Student: Which surface of the target does this nanobody cover? The target is an ANR family transcriptional regulator from Salmonella enterica, possibly just one domain of it.

Target sequence: MRTDKKMESFIYYANLASNAERAKRFSLAEDLWNKAALYSSNGYNIEWAYNRMSFCKKQKDLIFYQTS

Starting nanobody: EVQLVESGGGLVQAGGSLRLSCAASGSTFNSLLSRWYRQAPGKQRELVASILNTGSAAYVDSVKGRFTISRDNAENTLYLQMNSLKPEDTAVYYCWDYEYGGGGRSYWGQGTQVTVSS

Predicted structure:
Amino acid sequence: MRTDKKMESFIYYANLASNAERAKRFSLAEDLWNKAALYSSNGYNIEWAYNRMSFCKKQKDLIFYQTS
Amino acid sequence: EVQLVESGGGLVQAGGSLRLSCAASGSTFNSLLSRWYRQAPGKQRELVASILNTGSAAYVDSVKGRFTISRDNAENTLYLQMNSLKPEDTAVYYCWDYEYGGGGRSYWGQGTQVTVSS
Repeated sequence: MRTDKKMESFIYYANLASNAERAKRFSLAEDLWNKAALYSSNGYNIEWAYNRMSFCKKQKDLIFYQTS
Repeated sequence: EVQLVESGGGLVQAGGSLRLSCAASGSTFNSLLSRWYRQAPGKQRELVASILNTGSAAYVDSVKGRFTISRDNAENTLYLQMNSLKPEDTAVYYCWDYEYGGGGRSYWGQGTQVTVSS
């Protein structure tokens, strides 16, 4: 059984990141996925958060160019 | 098999500095996330700092501005620069590493003692 302390930190940031991503707040979502990856102790969750962070980074850059 | 070996610990006066190193032996081709943890006598092991392979880092609040985590990928070595040390930083410091695609596997070092006298 995994420790609740480590899962709580990941779950907290991952939920915030997911909500921000759904709202298309990609700069915020990128930062929150970064924290989720940094605090997770589960390798699958670390890789998932890292991949979402990279996706949000690309989406953020795309929107910036379209609106500037 | 990957083995991690910490070094650089020791006795230092409050306000002093130490640099910890964590050298990897064996094959560590694709490190994704590395961390330093510490465990003081009678306490649970706690996270101190993390660094992703991108260079992005995070710190527990008690060490922000004083500690810097870094990694030399060419040397497979993780560092922790510790400045403005306090007696509450006294602990055994452990390095930890997770490799991309590792299927949930991570590696721990054996620890190095840091003692900060007042």

Tutor: It covers two helical stretches and the loop between them, around target Asn34 to Asn51. Target Leu38, Ile46 and Tyr50 offer hydrophobic surface, while Asn34 and Glu47 offer hydrogen bonds. Numbering is sequential along each chain, with no antibody scheme. Every structure and shift in binding here is computed rather than measured.

Student: The first design is N53W/A57F, in the binder's CDR2 loop. Asn53 only grazes target Tyr50, and Ala57 grazes target Leu38. Is predicted binding tighter or looser?

Tutor: Tighter, so this becomes the parent, the design on which further changes are made. Binder Trp53 packs against target Ala37, Tyr50 and Met53, while Phe57 still hardly reaches target Leu38. Binder Thr54 and the Gly102 backbone gain hydrogen bonds to target Asn34 and Glu47 respectively, and binder Tyr100 loses its bond to target Asn51. The broad indole plausibly covers exposed hydrophobic surface, though either change could contribute.

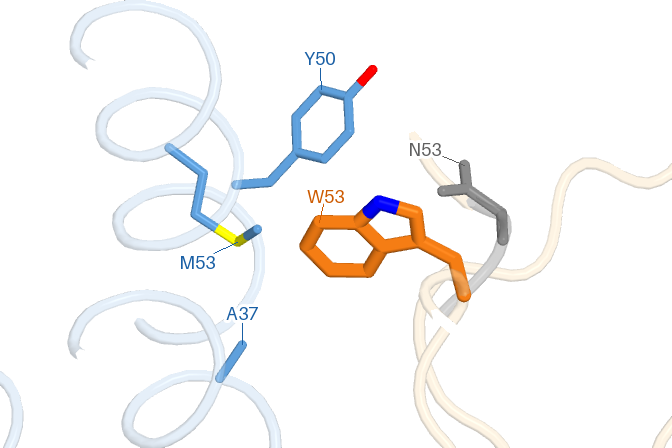
N53W beside target Ala37, Tyr50 and Met53, with the old side chain gray, the new one orange and the target's residues blue. In every panel, a dashed line is a polar contact in that particular model; some don't hold up in repeat predictions, and the text doesn't count them.

Student: Ser106 in CDR3 has no steady contact with the target. Is S106T expected to enhance affinity, reduce it or be neutral?

Tutor: It is expected to enhance it, and is carried forward. Thr106 brushes target Ser41 and Gly43. Target Ser41 also gains a hydrogen bond from binder Arg35 and packing from binder Trp96, and Arg35 is no longer near the like charge of target Lys6. Binder Gly102 loses its bond to target Glu47. The added methyl may act indirectly, by settling its neighbours.

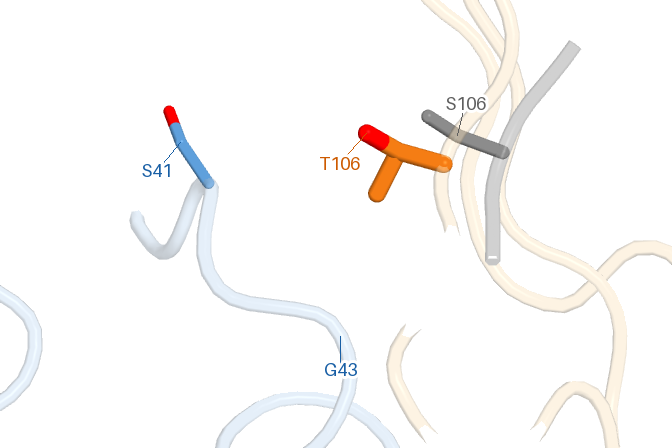
S106T with target Ser41 and Gly43.

Student: In CDR2, Leu52 rests on target Asn34, Ala37 and Leu38, while Tyr59 makes no lasting contact. Is L52F/Y59S harmful or helpful to the modelled complex?

Tutor: Harmful, so the parent stays. The binder shifts, with Phe52 against target Ala37, Tyr50 and Met53, and Ser59 just reaching target Leu38. Despite some new contacts, binder Leu32 leaves target Ile46, and binder Leu33 and Arg35 lose their hold on target Leu38. The larger ring may displace the binder, but its effect is not isolated.

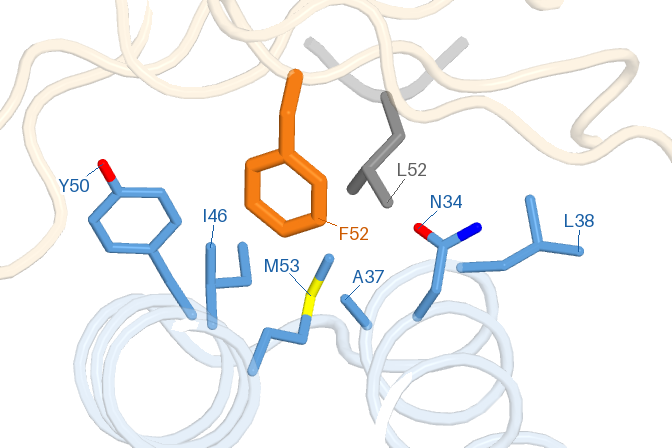
L52F with target Asn34, Ala37, Leu38, Ile46, Tyr50 and Met53.

Student: Ser56 in CDR2 hydrogen-bonds to target Asn34, and Gly102 in CDR3 skims target Glu47. Does S56N/G102D leave predicted binding better or worse than the parent's?

Tutor: Far worse. No reliable bound arrangement emerges, so there are no new contacts to read. Aspartate could be repelled by target Glu47, or the longer asparagine could spoil the bond that serine makes.

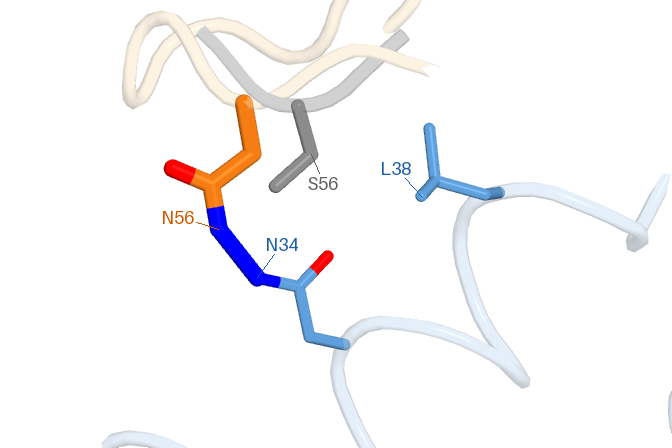
S56N with target Asn34 and Leu38.

Student: Would L52M/Y98H count as affinity-maturing? Binder Leu52 lies on target Asn34, Ala37 and Leu38. Tyr98 in CDR3 lies on target Gly43, Ile46 and Glu47, and hydrogen-bonds to that glutamate.

Tutor: No, predicted affinity erodes sharply. His98 keeps the packing but bonds to the backbone of target Gly43 instead, and Met52 retains only target Leu38. Binder Trp53 also loses target Met53, and binder Arg35 and Thr54 lose bonds to target Ser41 and Asn34. Either change could be loosening the fit.

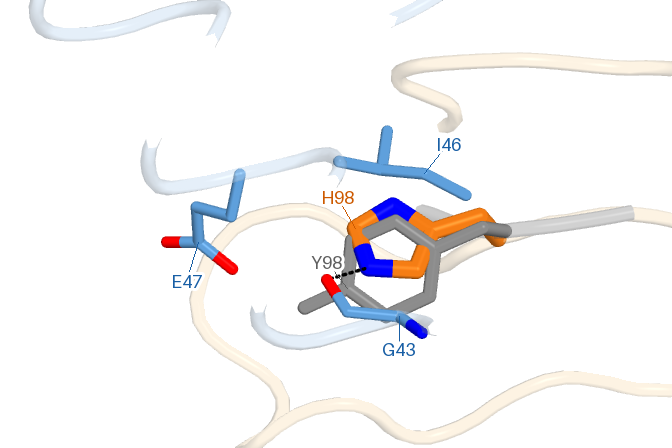
Y98H with target Gly43, Ile46 and Glu47.

Student: Ser50 in CDR2 has only a glancing contact with target Leu38. Tighter or looser after S50V?

Tutor: Looser, in the prediction. Val50 does pack against target Leu38, and binder Trp96 gains target Ile46, but binder Arg35 now rests on target Ser41 without hydrogen-bonding to it. The extra hydrophobic contact may not repay the disturbance to that polar network.

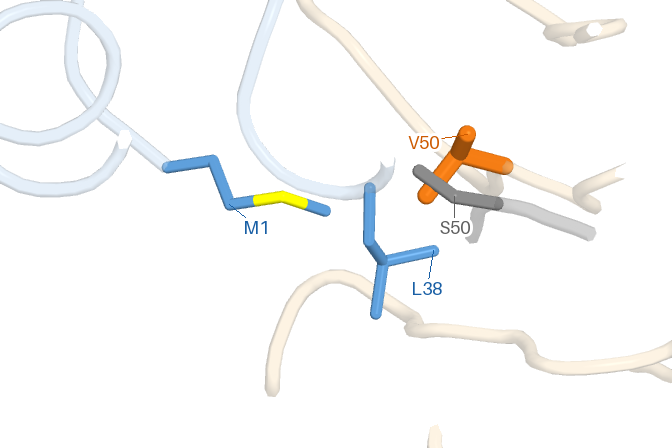
S50V with target Met1 and Leu38.

Student: Thr54 in CDR2 bonds to target Asn34 and touches target Met53. Binder Tyr98 covers target Gly43 and Ile46 and bonds to target Glu47. How would you categorise T54L/Y98F?

Tutor: As strongly affinity-reducing in the computation, which cannot place the binder with confidence. Both changes remove a hydroxyl, so lost hydrogen bonds are a likely cause, though their shares are unknown.

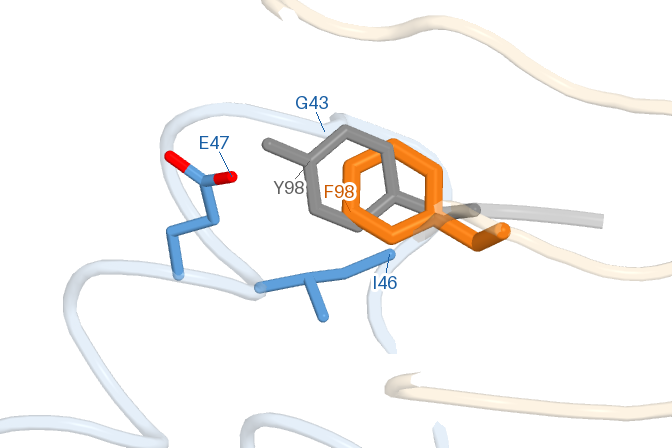
Y98F with target Gly43, Ile46 and Glu47.

Student: In CDR1, Leu32 sits against target Ile46 and Tyr50. Binder Arg35 bonds to target Ser41 and the backbone of target Leu38 and Ser40. Does L32M/R35H help or harm the complex?

Tutor: It is predicted to harm it greatly, leaving no dependable pose. Histidine is probably too short to reproduce arginine's bonds, and methionine may fit differently from leucine.

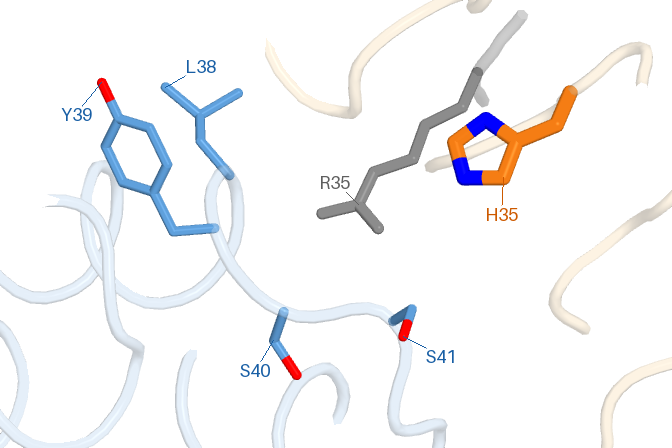
R35H with target Leu38, Tyr39, Ser40 and Ser41.

Student: Binder Leu52 contacts target Asn34, Ala37 and Leu38, and the backbone of Gly103 in CDR3 bonds to target Tyr44. Is L52R/G103Q better or worse than the parent?

Tutor: Much worse in modelled binding, and the binder's placement is uncertain. Burying a charge against target Ala37 and Leu38 would probably be costly, although the glutamine may matter too.

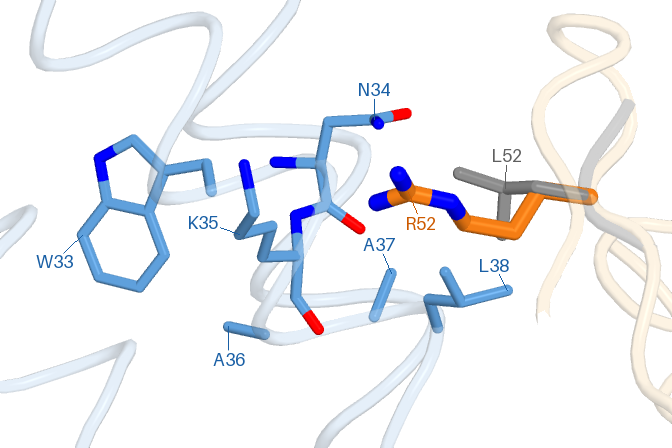
L52R, laid onto the parent's pose, with target residues Trp33 through Leu38.

Student: L52I/G103D replaces the same leucine on target Asn34, Ala37 and Leu38, and the same glycine bonded to target Tyr44. Does it mature affinity?

Tutor: No, computed affinity falls. Asp103 keeps the backbone bond and binder Trp96 gains target Ile46, but Ile52 loses target Ala37 while keeping its other partners. Branching nearer the backbone may suit this spot less well, or the new charge may carry a cost.

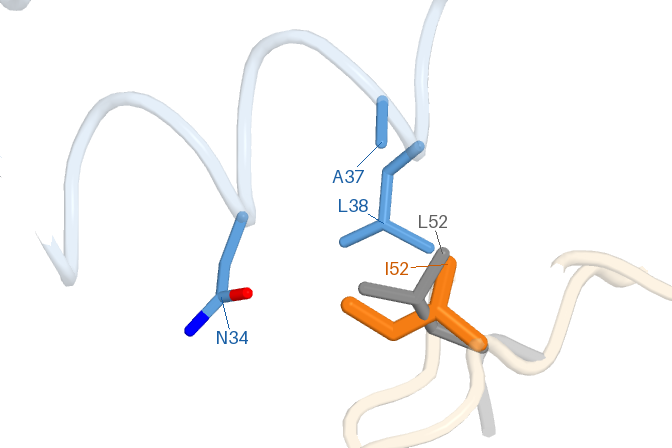
L52I with target Asn34, Ala37 and Leu38.

Student: Tyr100 in CDR3 leans on target Glu47 and Tyr50. Is binding expected to be tighter or looser after Y100T?

Tutor: Far looser, with no convincing complex predicted. This change stands alone, which suggests that the tyrosine matters. A small threonine probably cannot span the surface that the ring covers.

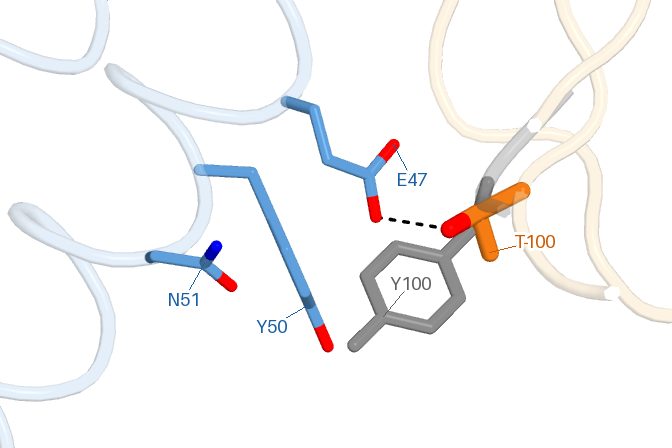
Y100T with target Glu47, Tyr50 and Asn51.

Student: Binder Gly101, next along CDR3, bonds through its backbone to target Glu47. Is G101R affinity-enhancing, reducing or neutral?

Tutor: Strongly reducing, by prediction. Arg101 finds no steady partner, despite the negative charge on target Glu47. Binder Gly103 loses its bond to target Tyr44, and binder Arg35 and Trp96 lose their bond and packing with target Ser41. Glycine may permit a loop shape that a large side chain prevents.

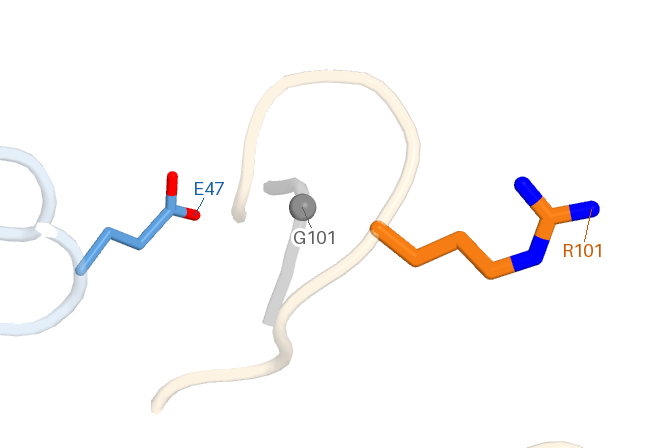
G101R with target Glu47.

Student: G101F/G103L replaces both binder glycines whose backbones bond to target Glu47 and Tyr44. Harmful or helpful?

Tutor: Very harmful to predicted binding, and no trustworthy pose is found. Bulky side chains may crowd the loop or restrict its backbone, which would agree with G101R.

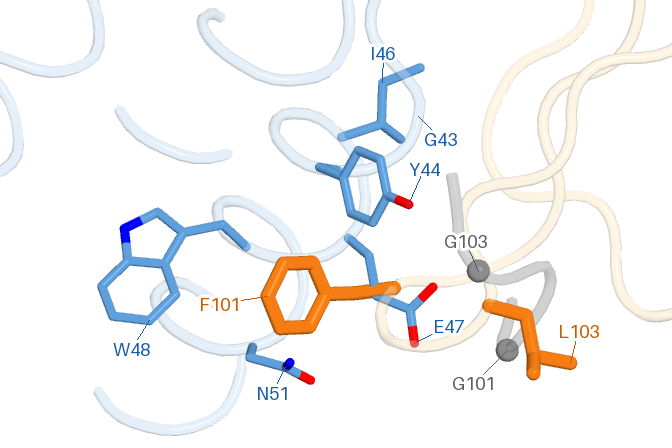
G101F/G103L, laid onto the parent's pose, with target residues including Tyr44, Glu47 and Trp48.

Student: Binder Leu32 meets target Ile46 and Tyr50. Does L32I leave binding better or worse?

Tutor: Far worse, as modelled. Yet Ile32 meets the same residues. Binder Trp96 loses target Ser41, while binder Tyr100 gains a bond to target Asn51. These contacts do not explain so large a drop.

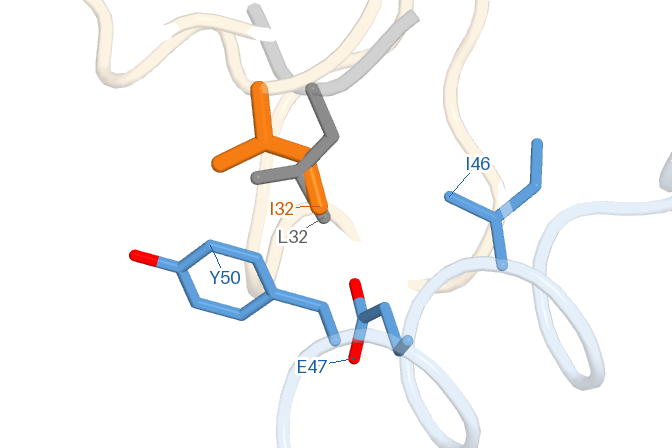
L32I with target Ile46, Glu47 and Tyr50.

Student: Would L32I/R35Y be affinity-maturing? Along with that leucine on target Ile46 and Tyr50, it replaces the arginine bonded to target Leu38, Ser40 and Ser41.

Tutor: No, expected affinity drops steeply, and the binder has no clear placement. Tyrosine is unlikely to match arginine's spread of hydrogen-bond donors, but L32I is damaging alone, so the tyrosine's part is unclear.

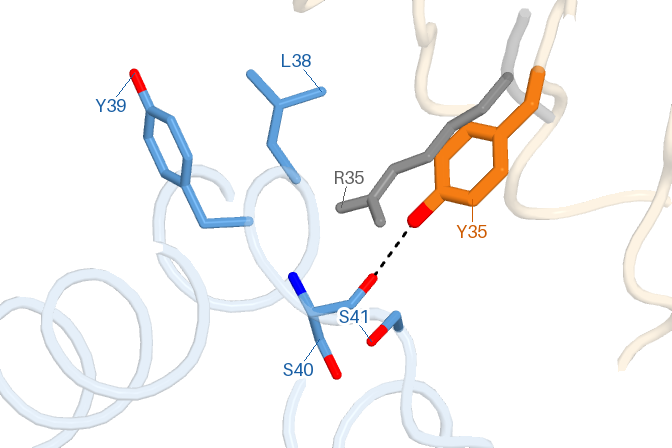
R35Y with target Leu38, Tyr39, Ser40 and Ser41.

Student: L32F puts a ring where the binder's leucine touches target Ile46 and Tyr50. Tighter or looser?

Tutor: Much looser in the prediction, without a credible bound structure. Together with L32I, this suggests that the site needs leucine's particular shape, and that being hydrophobic is not enough.

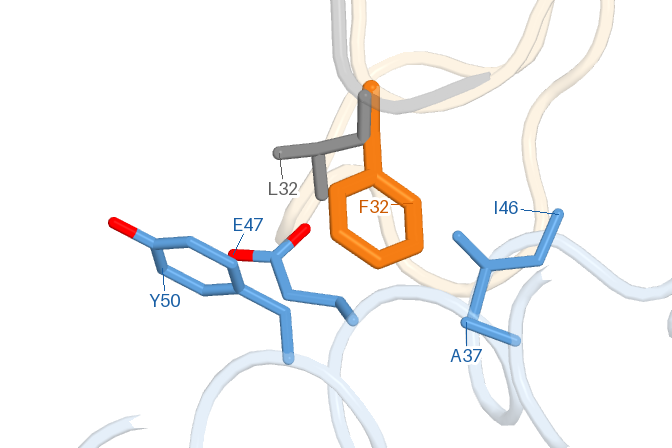
L32F, laid onto the parent's pose, with target Ala37, Ile46, Glu47 and Tyr50.

Student: Binder Arg35 bonds to target Leu38, Ser40 and Ser41, and binder Leu52 covers target Asn34, Ala37 and Leu38. Which category does R35Y/L52A fall into?

Tutor: It is predicted to reduce affinity greatly, and the pose is unresolved. Alanine probably leaves a gap while tyrosine gives up the arginine's bonds, though the pair cannot tell us which costs more.

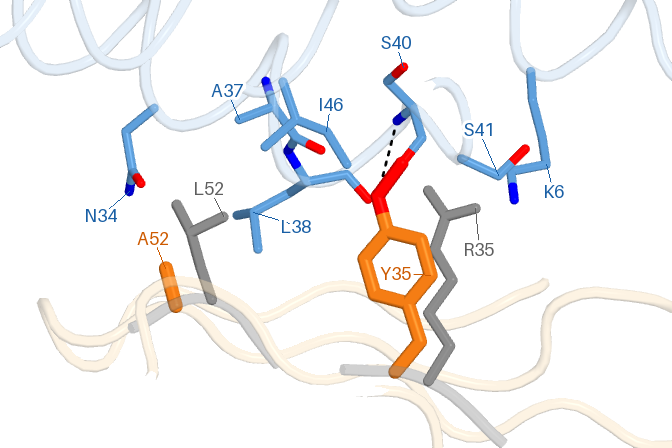
R35Y/L52A with target residues including Asn34, Ala37, Leu38, Ser40 and Ser41.

Student: With binder Leu32 on target Ile46 and Tyr50, and binder Gly101 bonded to target Glu47, is L32P/G101D helpful or harmful?

Tutor: Severely harmful to the computed complex, whose geometry is too uncertain to interpret. Proline may distort CDR1 and remove packing, while aspartate may both constrain CDR3 and repel target Glu47.

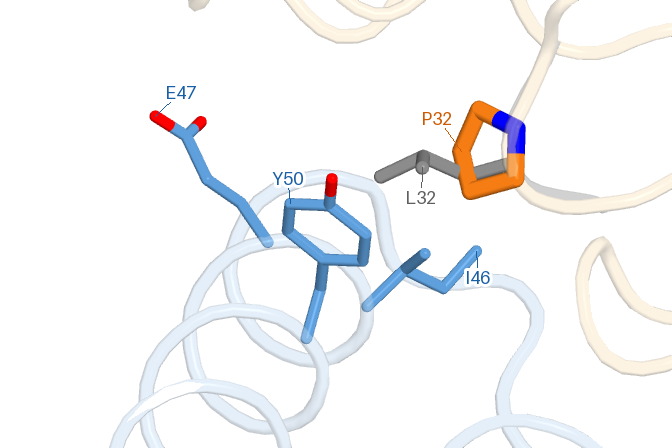
L32P with target Ile46, Glu47 and Tyr50.

Student: In CDR3, Glu99 scarcely contacts target Glu47, and the Gly103 backbone bonds to target Tyr44. Does E99P/G103S leave binding better or worse than the parent's?

Tutor: Better, by prediction, and both changes are kept. Pro99 still only grazes target Glu47, and Ser103 preserves the backbone bond. Binder Arg35 comes near the like charge of target Lys6 again, so the contacts offer no clear explanation. Proline may stiffen the loop or help by removing a negative charge near target Glu47, but serine could also contribute.

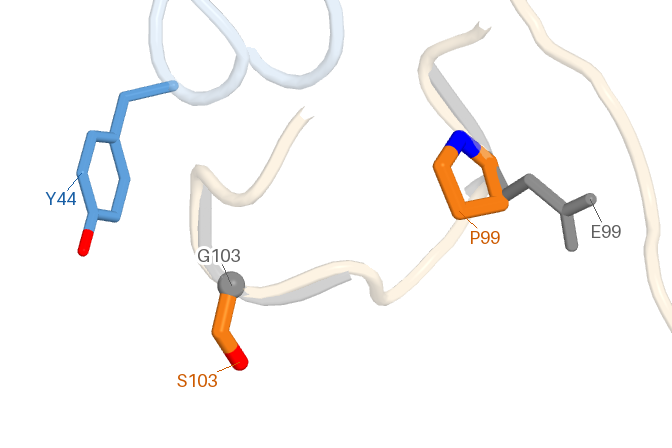
E99P/G103S with target Tyr44.

Student: Which design is best overall?

Tutor: That one, carrying N53W/A57F/E99P/G103S/S106T. It is predicted to bind far better than the starting nanobody, with moderate confidence in the modelled interface.

Its sequence is: EVQLVESGGGLVQAGGSLRLSCAASGSTFNSLLSRWYRQAPGKQRELVASILWTGSFAYVDSVKGRFTISRDNAENTLYLQMNSLKPEDTAVYYCWDYPYGGSGRTYWGQGTQVTVSS

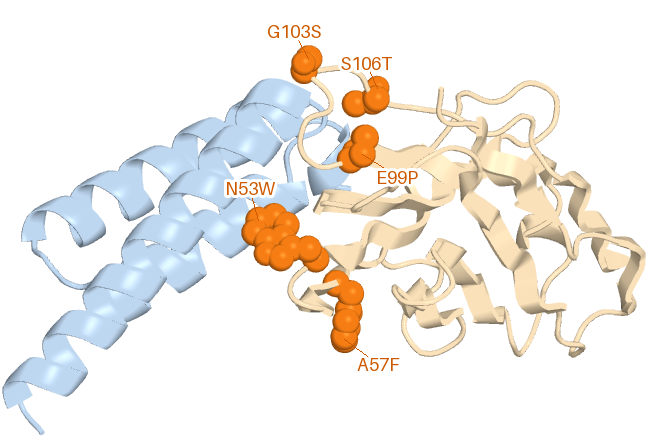
The whole final complex, with the target pale blue, the binder pale orange and the side chains that differ from the start as orange spheres.

Student: So what does this target want from a binder?

Tutor: The predictions favor closely fitted hydrophobic packing on its helices. Binder Leu32, Leu33 and Leu52 cover the patch around target Leu38 and Ile46, and binder Trp53 extends over target Ala37, Tyr50 and Met53. Binder Tyr98 and Tyr100 lay aromatic rings around target Glu47. Single changes give the clearest support for leucine at binder position 32, tyrosine at 100, glycine at 101, threonine at 106, and serine over valine at 50.

They also favor keeping the hydrogen bonds around that packing: binder Arg35 to target Leu38, Ser40 and Ser41, binder Thr54 and Ser56 to target Asn34, binder Tyr98 and the Gly101 backbone to target Glu47, and the backbone of a small binder residue at 103 to target Tyr44.

They disfavor reshaping binder Leu32, shrinking Tyr100, or putting bulk or charge into positions 101 to 103. Every design that replaces binder Arg35, Leu52 or Tyr98 also fares worse, although always with a second change present. The predicted gains come from designs that alter lightly engaged side chains and keep the main contacts in place.